Changes to a nanobody modelled against an archaeal ABM domain protein

The target was an ABM domain-containing protein from Archaea, possibly a single domain of a longer chain. The site was a largely hydrophobic surface formed by helices, adjoining loops and the strands beneath them. All structures were computed rather than measured, so every effect on binding should be read as a prediction.

Target sequence: MINVGLYYRVKKGHEEEFERTFNSVMAMIKSSGMGIKEVRLYRDVNDPQQYMIFTEWESLEKFKDFIASRPFKETTEYGKSILEEMPKNRIFMNETSI

Starting nanobody (VHH) sequence: EVQLQASGGGFVQPGGSLRLSCAASGATSGYAFMGWFRQAPGKEREFVSAISTEDSSIHYYADSVKGRFTISRDNSKNTVYLQMNSLRAEDTATYYCAWIRLGEYFIGKVYWGQGTQVTVSS

Co-folded model of the target and the binder:
Amino acid sequence: MINVGLYYRVKKGHEEEFERTFNSVMAMIKSSGMGIKEVRLYRDVNDPQQYMIFTEWESLEKFKDFIASRPFKETTEYGKSILEEMPKNRIFMNETSI
Amino acid sequence: EVQLQASGGGFVQPGGSLRLSCAASGATSGYAFMGWFRQAPGKEREFVSAISTEDSSIHYYADSVKGRFTISRDNSKNTVYLQMNSLRAEDTATYYCAWIRLGEYFIGKVYWGQGTQVTVSS
Repeated sequence: MINVGLYYRVKKGHEEEFERTFNSVMAMIKSSGMGIKEVRLYRDVNDPQQYMIFTEWESLEKFKDFIASRPFKETTEYGKSILEEMPKNRIFMNETSI
Repeated sequence: EVQLQASGGGFVQPGGSLRLSCAASGATSGYAFMGWFRQAPGKEREFVSAISTEDSSIHYYADSVKGRFTISRDNSKNTVYLQMNSLRAEDTATYYCAWIRLGEYFIGKVYWGQGTQVTVSS
């Protein structure tokens, strides 16, 4: 299992829209058998524009295959219209279960 | 803007079958999925199935429906179908057709059709 944190700065006024669309898209992705096991959306308590999406994947290979796939590698005008900046990510290995 | 017209719901006994259809119109360019979500009273809307608008061999099913439901599309009519077999009481819900435009950043835009009721009861 690996964890990927995805960090987004959402344009002011687009926060609810971001949350709604995230829930629907990730529901499809989680159910697709692409190797994603868990997804949670977090919002910074001190900055309402800042979000983190916590994801858990079966393997690093599954995550790499996912982000290289055609539906997810293309930049869209929609994504640009609701985000202030390029998203960032961090990849973590789960070394301990306790 | 994408507009979706769904139909084919109804009442059926457990073990029965129904076929849903959904036609899309409007700004349907770009890579997308068409598919179905469902919502039972008091529950969150959940994913059922989706198929790529560009490649019918790319399709997904929620685990709860895999092997019982089959999604397909008619390219000439911009229409998707959900064949629901071996229906169970837990399949009872309002079914919503969706147009799901995906892209980088794991962010997509979802357009929703009107719901159609599916009721599975003795």

Residues were numbered sequentially along each chain, not by an antibody scheme. Every change was made in the binder, and each mutant was built from and compared with the incumbent, the best design up to that point.

1. The first mutant had arginine in place of Phe106 and histidine in place of Gly108, both in CDR3. Phe106 had rested against target Leu6, Phe63 and Phe66, while Gly108 had grazed target Thr21, Val25 and Tyr78. Predicted affinity fell sharply, and no reliable binding pose emerged. A charge among hydrophobic residues and a ring where there had been no side chain were both plausible causes.

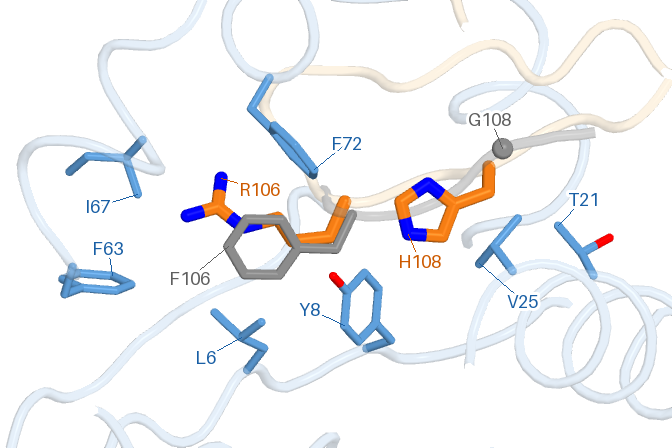
Arginine in place of Phe106 and histidine in place of Gly108 near target Leu6, Thr21, Val25 and Phe63, with old side chains gray, new ones orange and target residues blue. Dashes in these pictures mark polar contacts in a single prediction; the discussion ignores those that don't recur across predictions.

2. This mutant carried glycine in place of both Leu102 and Ile107, and alanine in place of Lys109. On the target, Leu102 had touched Val25, Met28, Pro71 and Phe72; Ile107 had touched Tyr8, Phe18 and Tyr78; and Lys109 had lain against Tyr78. A large fall in predicted affinity followed, with no dependable pose. Trimming these side chains together probably stripped CDR3 of nonpolar surface and made it more flexible.

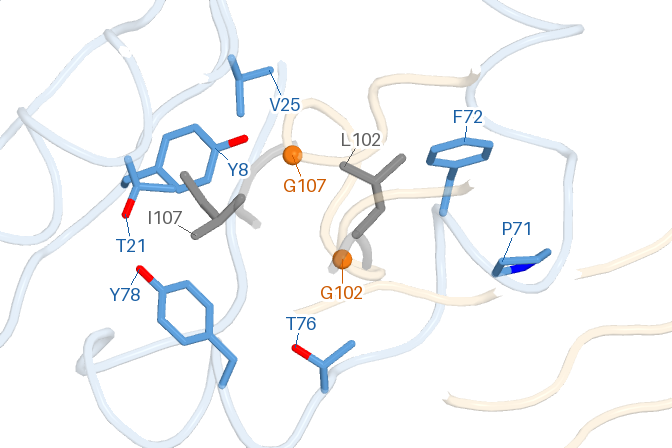
Glycine in place of Leu102 and Ile107, with target Tyr8, Val25, Pro71, Phe72 and Tyr78.

3. The changes were asparagine in place of Tyr31 in CDR1, serine in place of Ile100 and valine in place of Ile107. Tyr31 had covered target Arg70 and Pro71, Ile100 had met target Met28, and Ile107 had adjoined target Tyr8, Phe18 and Tyr78. Predicted affinity fell steeply. The complex could not be modelled with confidence, perhaps because packing was reduced at several places at once, and no single change could be blamed.

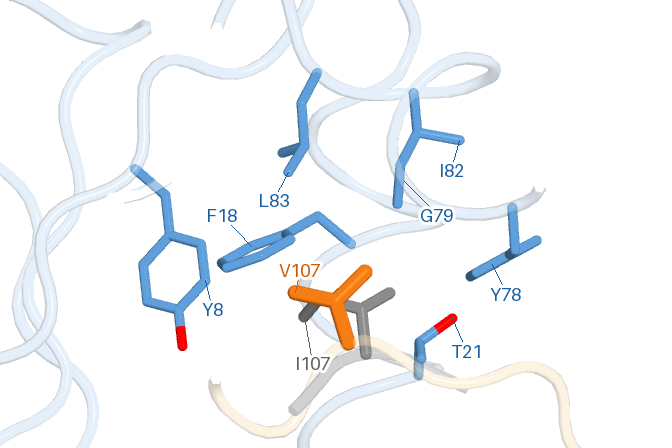
Valine in place of Ile107, with target Tyr8, Phe18, Tyr78 and Ile82.

4. Tyrosine was put in place of Ile100, which had touched target Met28, and phenylalanine in place of Lys109, which had touched target Tyr78. Predicted affinity fell. The new rings kept those partners, but the binder shifted, separating its Phe33 from target Met28 and its Phe47 from target Ala27. The added bulk may have disturbed the fit along that helix.

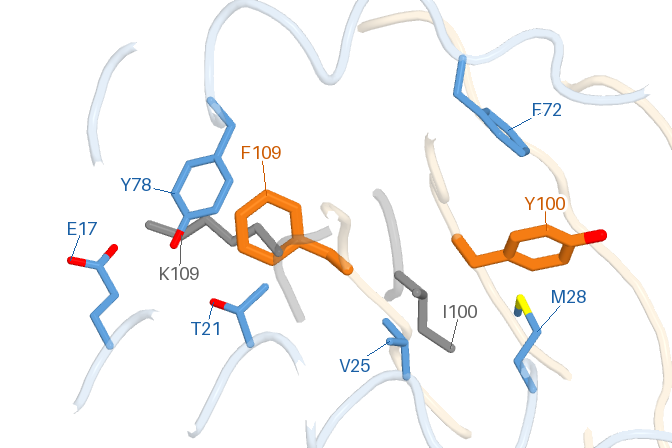
Tyrosine in place of Ile100 and phenylalanine in place of Lys109, with target Glu17, Val25, Met28 and Tyr78.

5. This mutant combined glycine in place of Glu104 with phenylalanine in place of Ile107. Glu104 had hydrogen-bonded to target Glu74 and Thr75, and Ile107 had packed against target Tyr8, Phe18 and Tyr78. Predicted affinity rose, and both changes entered the incumbent. Gly104 formed a backbone hydrogen bond to target Tyr8, while Phe107 kept Tyr8 and Phe18 and reached target Gly79, Ile82 and Leu83. Binder Tyr31 also gained a hydrogen bond to target Glu74. A more pliable loop or broader hydrophobic contact could have accounted for the gain.

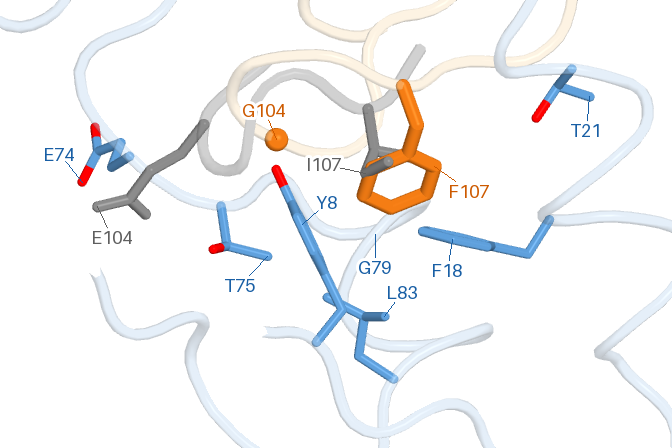
Glycine in place of Glu104 and phenylalanine in place of Ile107, with target Tyr8, Phe18, Glu74, Thr75 and Leu83.

6. The sole change was threonine in place of Gly108, which had only brushed target Thr21, Phe22, Val25 and Tyr78. The result was a fall in predicted affinity. Threonine packed against target Thr21 and Val25, but the pose moved and binder Tyr31 lost target Glu74 and Thr76. The loop probably ran too close to the helix to accommodate a branched side chain.

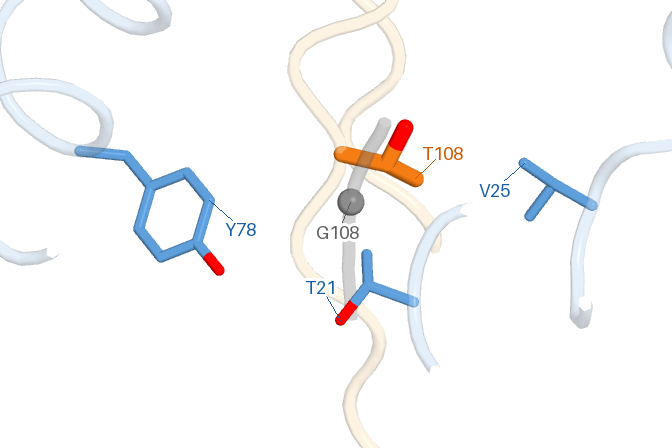
Threonine in place of Gly108, with target Thr21, Val25 and Tyr78.

7. Isoleucine was tested in place of Leu102, which had packed against target Pro71 and Phe72 and made a backbone hydrogen bond to target Thr76. Predicted affinity fell. In a shifted pose, Ile102 lay against target Val25, Met28, Ile29 and Phe66, without the bond to Thr76. Branching nearer the backbone apparently did not suit the loop as it then stood.

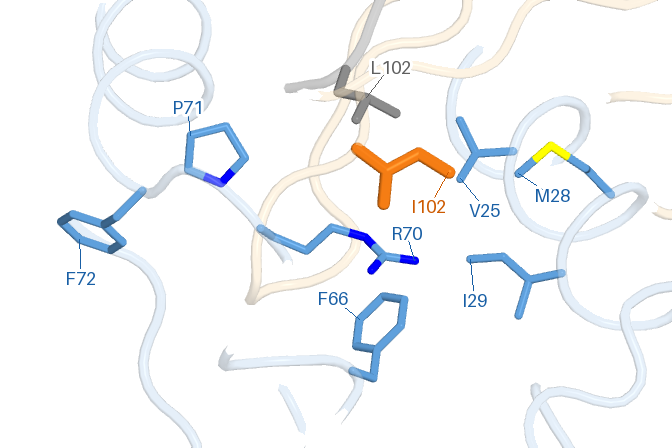
Isoleucine in place of Leu102, with target Val25, Met28, Ile29, Pro71 and Phe72.

8. The changes were phenylalanine in place of Ile58 in CDR2 and tyrosine in place of Phe106. Ile58 had touched target Pro71, and Phe106 had occupied a pocket lined by target Leu6, Met26, Ile29, Ile36, Thr55, Trp57 and Phe66. For this pair, predicted affinity fell. The pose changed, Phe58 found no stable partner, and Tyr106 lay outside the pocket against target Thr75, Gly79, Lys80, Met86 and Pro87. The cost of burying a hydroxyl was a likely reason, although that change was not isolated.

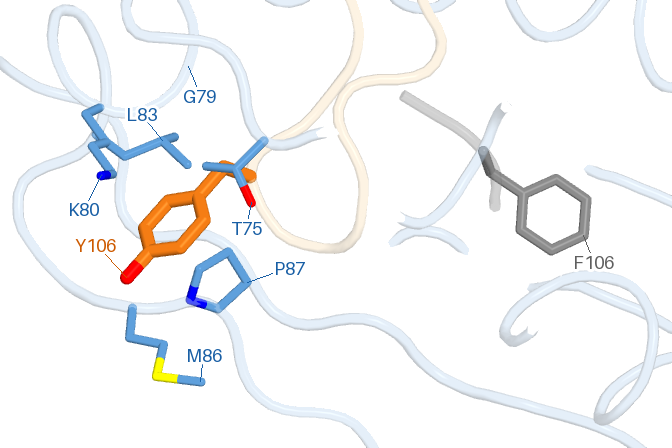
Tyrosine in place of Phe106, with the old binder laid onto the new pose and target Thr75, Gly79, Lys80, Met86 and Pro87 drawn.

9. This mutant had only glycine in place of Phe106, the residue seated among target Leu6, Met26, Ile29, Trp57 and their neighbours. Predicted affinity fell below that of the incumbent. Glycine made only glancing contact with target residues such as Met26, Ile29 and Phe66, suggesting that the ring had contributed by filling the pocket.

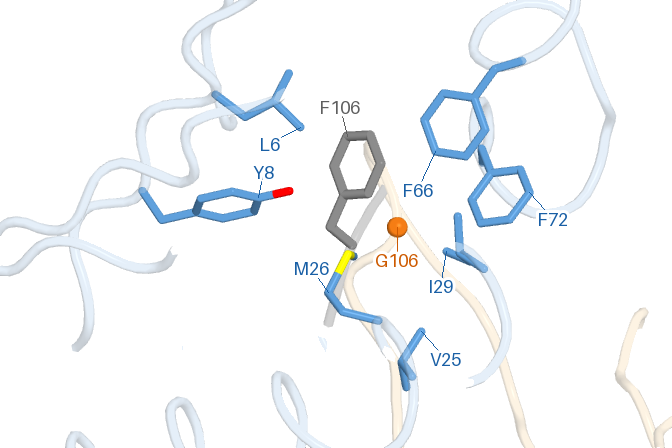
Glycine in place of Phe106, with target Leu6, Met26, Ile29 and Phe66.

10. CDR3 received isoleucine in place of Leu102, proline in place of Tyr105 and valine in place of Phe107. On the target, Leu102 had contacted Pro71, Phe72 and Thr76; Tyr105 had touched Leu6, Ile67 and Pro87; and Phe107 had touched Tyr8, Phe18, Gly79, Ile82 and Leu83. Predicted affinity rose, and all three changes were carried forward. Ile102 kept target Phe72 and the backbone bond to Thr76, and Val107 kept target Tyr8 and Ile82. Pro105 packed against target Phe66, Ile67 and Phe72 and formed a backbone hydrogen bond to Tyr8. Proline may have stiffened the loop in a suitable shape. Since Ile102 alone had lowered predicted affinity, the gain evidently depended on one or both accompanying changes.

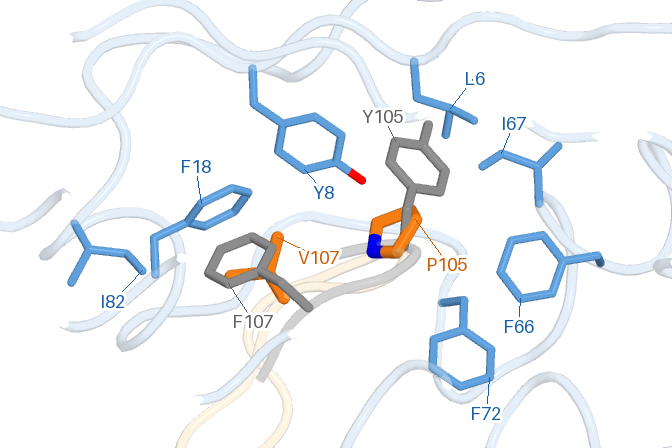
Proline in place of Tyr105 and valine in place of Phe107, with target Tyr8, Phe66, Ile67, Phe72 and Ile82.

11. Leucine was placed in the loop in place of Phe106, which by then contacted target Phe22, Met26, Ile29, Ile36, Val39, Ile53, Thr55 and Phe66. A fall in predicted affinity resulted. Leucine stayed in the pocket but no longer reached target Phe22, Ile36, Val39 or Thr55. Hydrophobic character alone seemed insufficient without the size and shape of the ring.

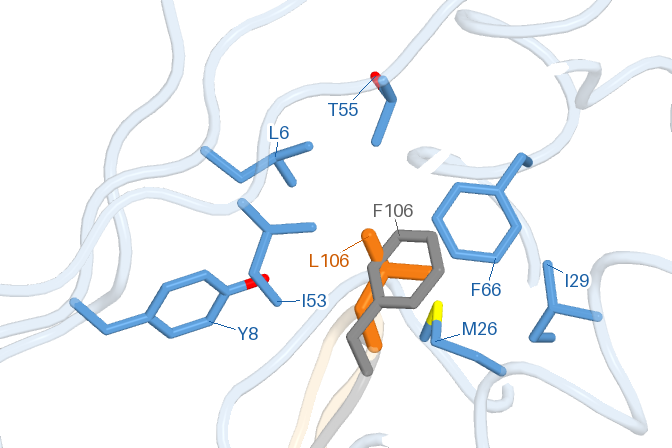
Leucine in place of Phe106, with target Leu6, Met26, Ile29, Ile53 and Phe66.

12. This mutant had histidine in place of Phe33, methionine in place of Ile58 and isoleucine in place of Gly103. Phe33 had touched target Met28 and Pro71, Ile58 had touched Pro71, and Gly103 had shared a backbone hydrogen bond with target Thr76. Predicted affinity fell by a wide margin. His33 retained only target Met28, and Met58 made no lasting contact. Ile103 packed against target Thr76, Tyr78 and Gly79, but the backbone bonds from binder positions 102 and 103 to Thr76 disappeared. Their loss may have compounded the poorer packing at Pro71.

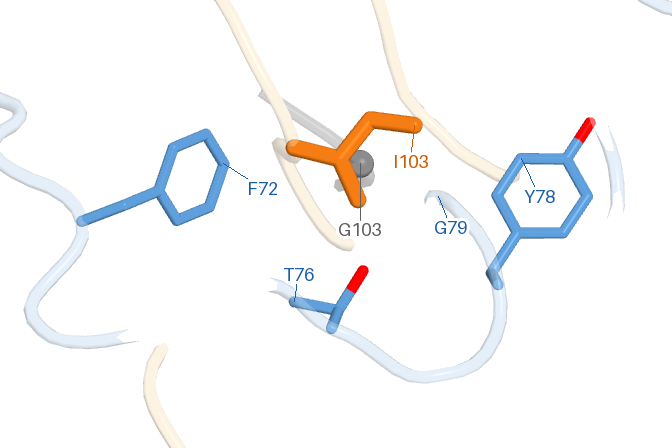
Isoleucine in place of Gly103, with target Phe72, Thr76, Tyr78 and Gly79.

13. Proline was introduced in place of Ser56, a CDR2 residue with no consistent target contact. Predicted affinity was essentially unchanged, and the incumbent was retained. Proline likewise stayed clear of the target, which probably explained the tolerance.

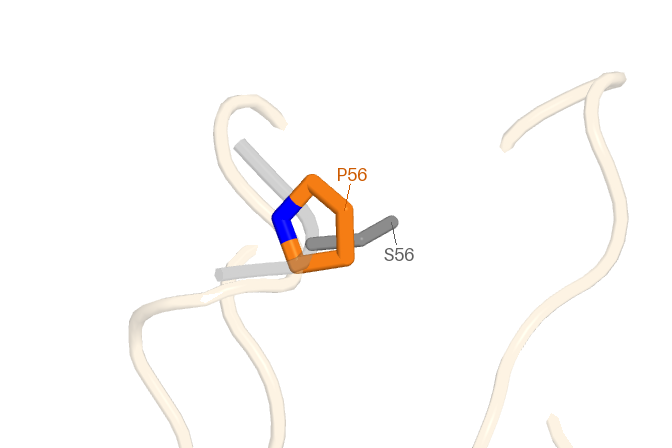
Proline in place of Ser56, with no target residue close enough to be drawn.

14. The single change was isoleucine in place of Phe33, which had lain against target Met28 and Pro71. Here predicted affinity fell. Isoleucine kept both partners, but binder Phe37, Phe47 and Ala50 lost target Ser24, Ala27 and Met28, respectively. The flat ring may have helped to seat this face of the nanobody on the helix.

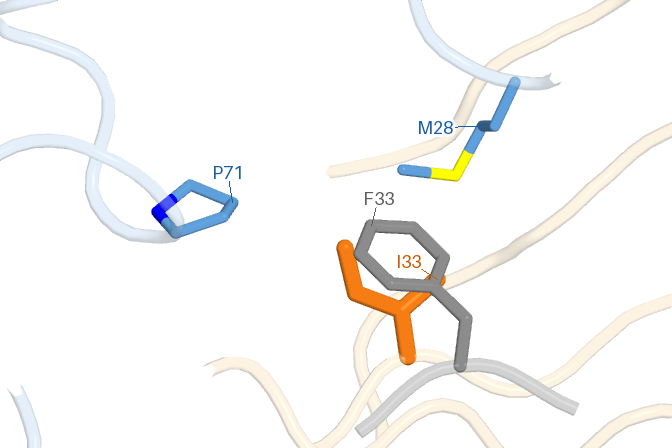
Isoleucine in place of Phe33, with target Met28 and Pro71.

15. Tyrosine was used in place of both Ala50 in CDR2 and Phe106. Ala50 had touched target Met28, and Phe106 had filled the pocket around target Ile29, Ile53 and Phe66. Predicted affinity fell heavily, and modelling gave no trustworthy pose. Crowding at target Met28 and a hydroxyl in the nonpolar pocket could each have contributed.

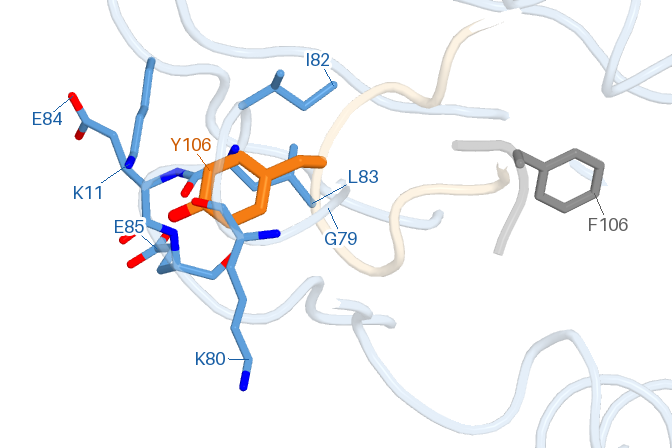
Tyrosine in place of Phe106, with the mutant laid onto the earlier design's pose and target Lys11, Lys80, Ile82, Leu83 and Glu84 drawn.

16. This mutant paired alanine in place of Ile102 with valine in place of Phe106. Ile102 had packed against target Phe72 and bonded through its backbone to Thr76, while Phe106 had sat in its pocket. The fall in predicted affinity was large. Ala102 merely skimmed target Val25 and Met28, and Val106 packed only against target Tyr8. Shortening both side chains probably weakened two hydrophobic anchors together.

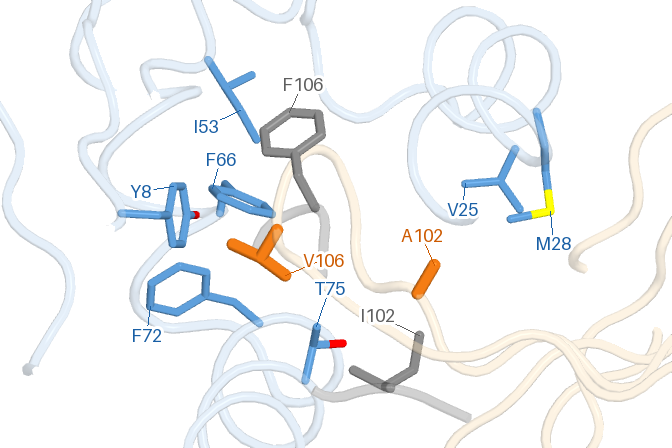
Alanine in place of Ile102 and valine in place of Phe106, with target Tyr8, Val25, Met28, Phe66 and Phe72.

17. Threonine was tested in place of Ile58, which had touched target Pro71. Predicted affinity rose, and this mutant became the incumbent. Thr58 made no persistent target contact, so the contacts did not explain the gain. A small polar residue may simply have suited the edge of the interface.

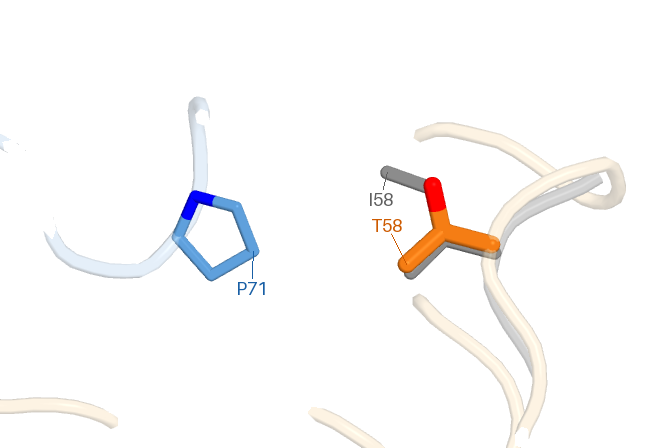
Threonine in place of Ile58, with target Pro71.

18. The changes were aspartate in place of Ala50, alanine in place of Gly104 and tyrosine in place of Phe106. Ala50 had contacted target Met28, Gly104 had lightly touched target Phe72 and Glu74, and Phe106 had lain among target Leu6, Ile29, Ile53 and Phe66. Predicted affinity fell markedly, leaving no credible pose. A charge beside the methionine, a less flexible turn and a buried hydroxyl were all possible causes.

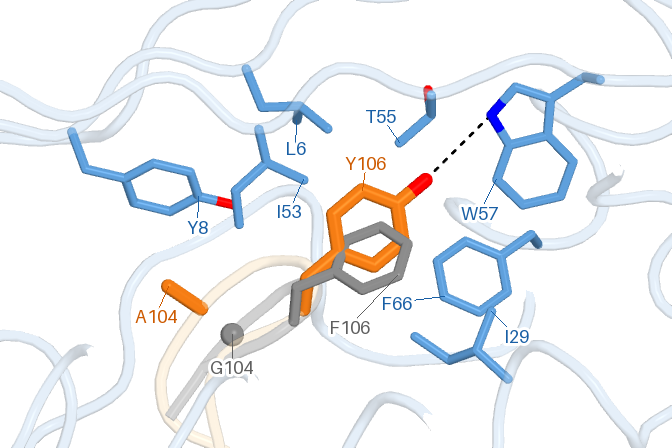
Alanine in place of Gly104 and tyrosine in place of Phe106, with target Leu6, Tyr8, Ile29, Trp57 and Phe66.

The best design was mutant 17, which differed from the start by Thr58, Ile102, Gly104, Pro105 and Val107. Its predicted affinity was far higher than that of the starting nanobody, and its interface was modelled with confidence.

Final sequence: EVQLQASGGGFVQPGGSLRLSCAASGATSGYAFMGWFRQAPGKEREFVSAISTEDSSTHYYADSVKGRFTISRDNSKNTVYLQMNSLRAEDTATYYCAWIRIGGPFVGKVYWGQGTQVTVSS

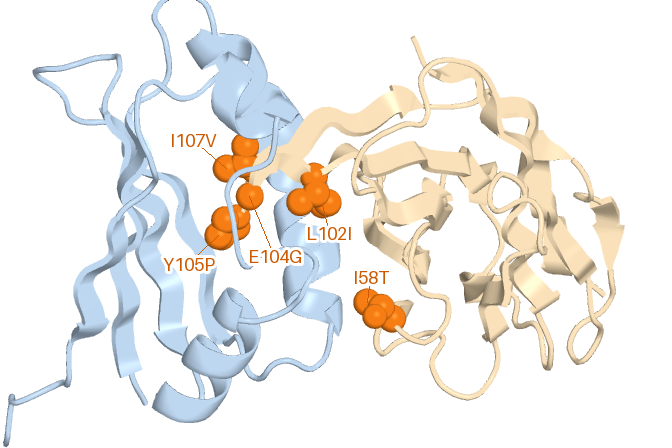
The whole final complex, with the target pale blue, the binder pale orange and the side chains that differ from the start as orange spheres.

The predictions favored a binder whose CDR3 placed phenylalanine at position 106 in the pocket formed by target Leu6, Ile29, Ile36, Val39, Ile53, Thr55 and Phe66. Around it, they favored aliphatic residues at binder positions 102 and 107, against target Phe72 and Tyr8, together with Gly104 and Pro105. Backbone hydrogen bonds tied binder Ile102 and Gly103 to target Thr76, Pro105 to target Tyr8, and Gly108 to target Thr21.

A second patch centred on target Met28, enclosed by binder Phe33, Phe47, Ala50, Tyr60 and Ile100, with an aromatic ring preferred at position 33. At the margins, binder Glu54 and Lys109 formed salt bridges with target Arg70 and Glu17, and threonine was preferred to isoleucine at binder position 58.

The predictions argued against smaller side chains at binder position 106 and against added bulk at 108. With less certainty, because those changes came in combinations, they also disfavored a hydroxyl or charge at 106, a bulky or charged residue at 50, and a branched side chain at 103.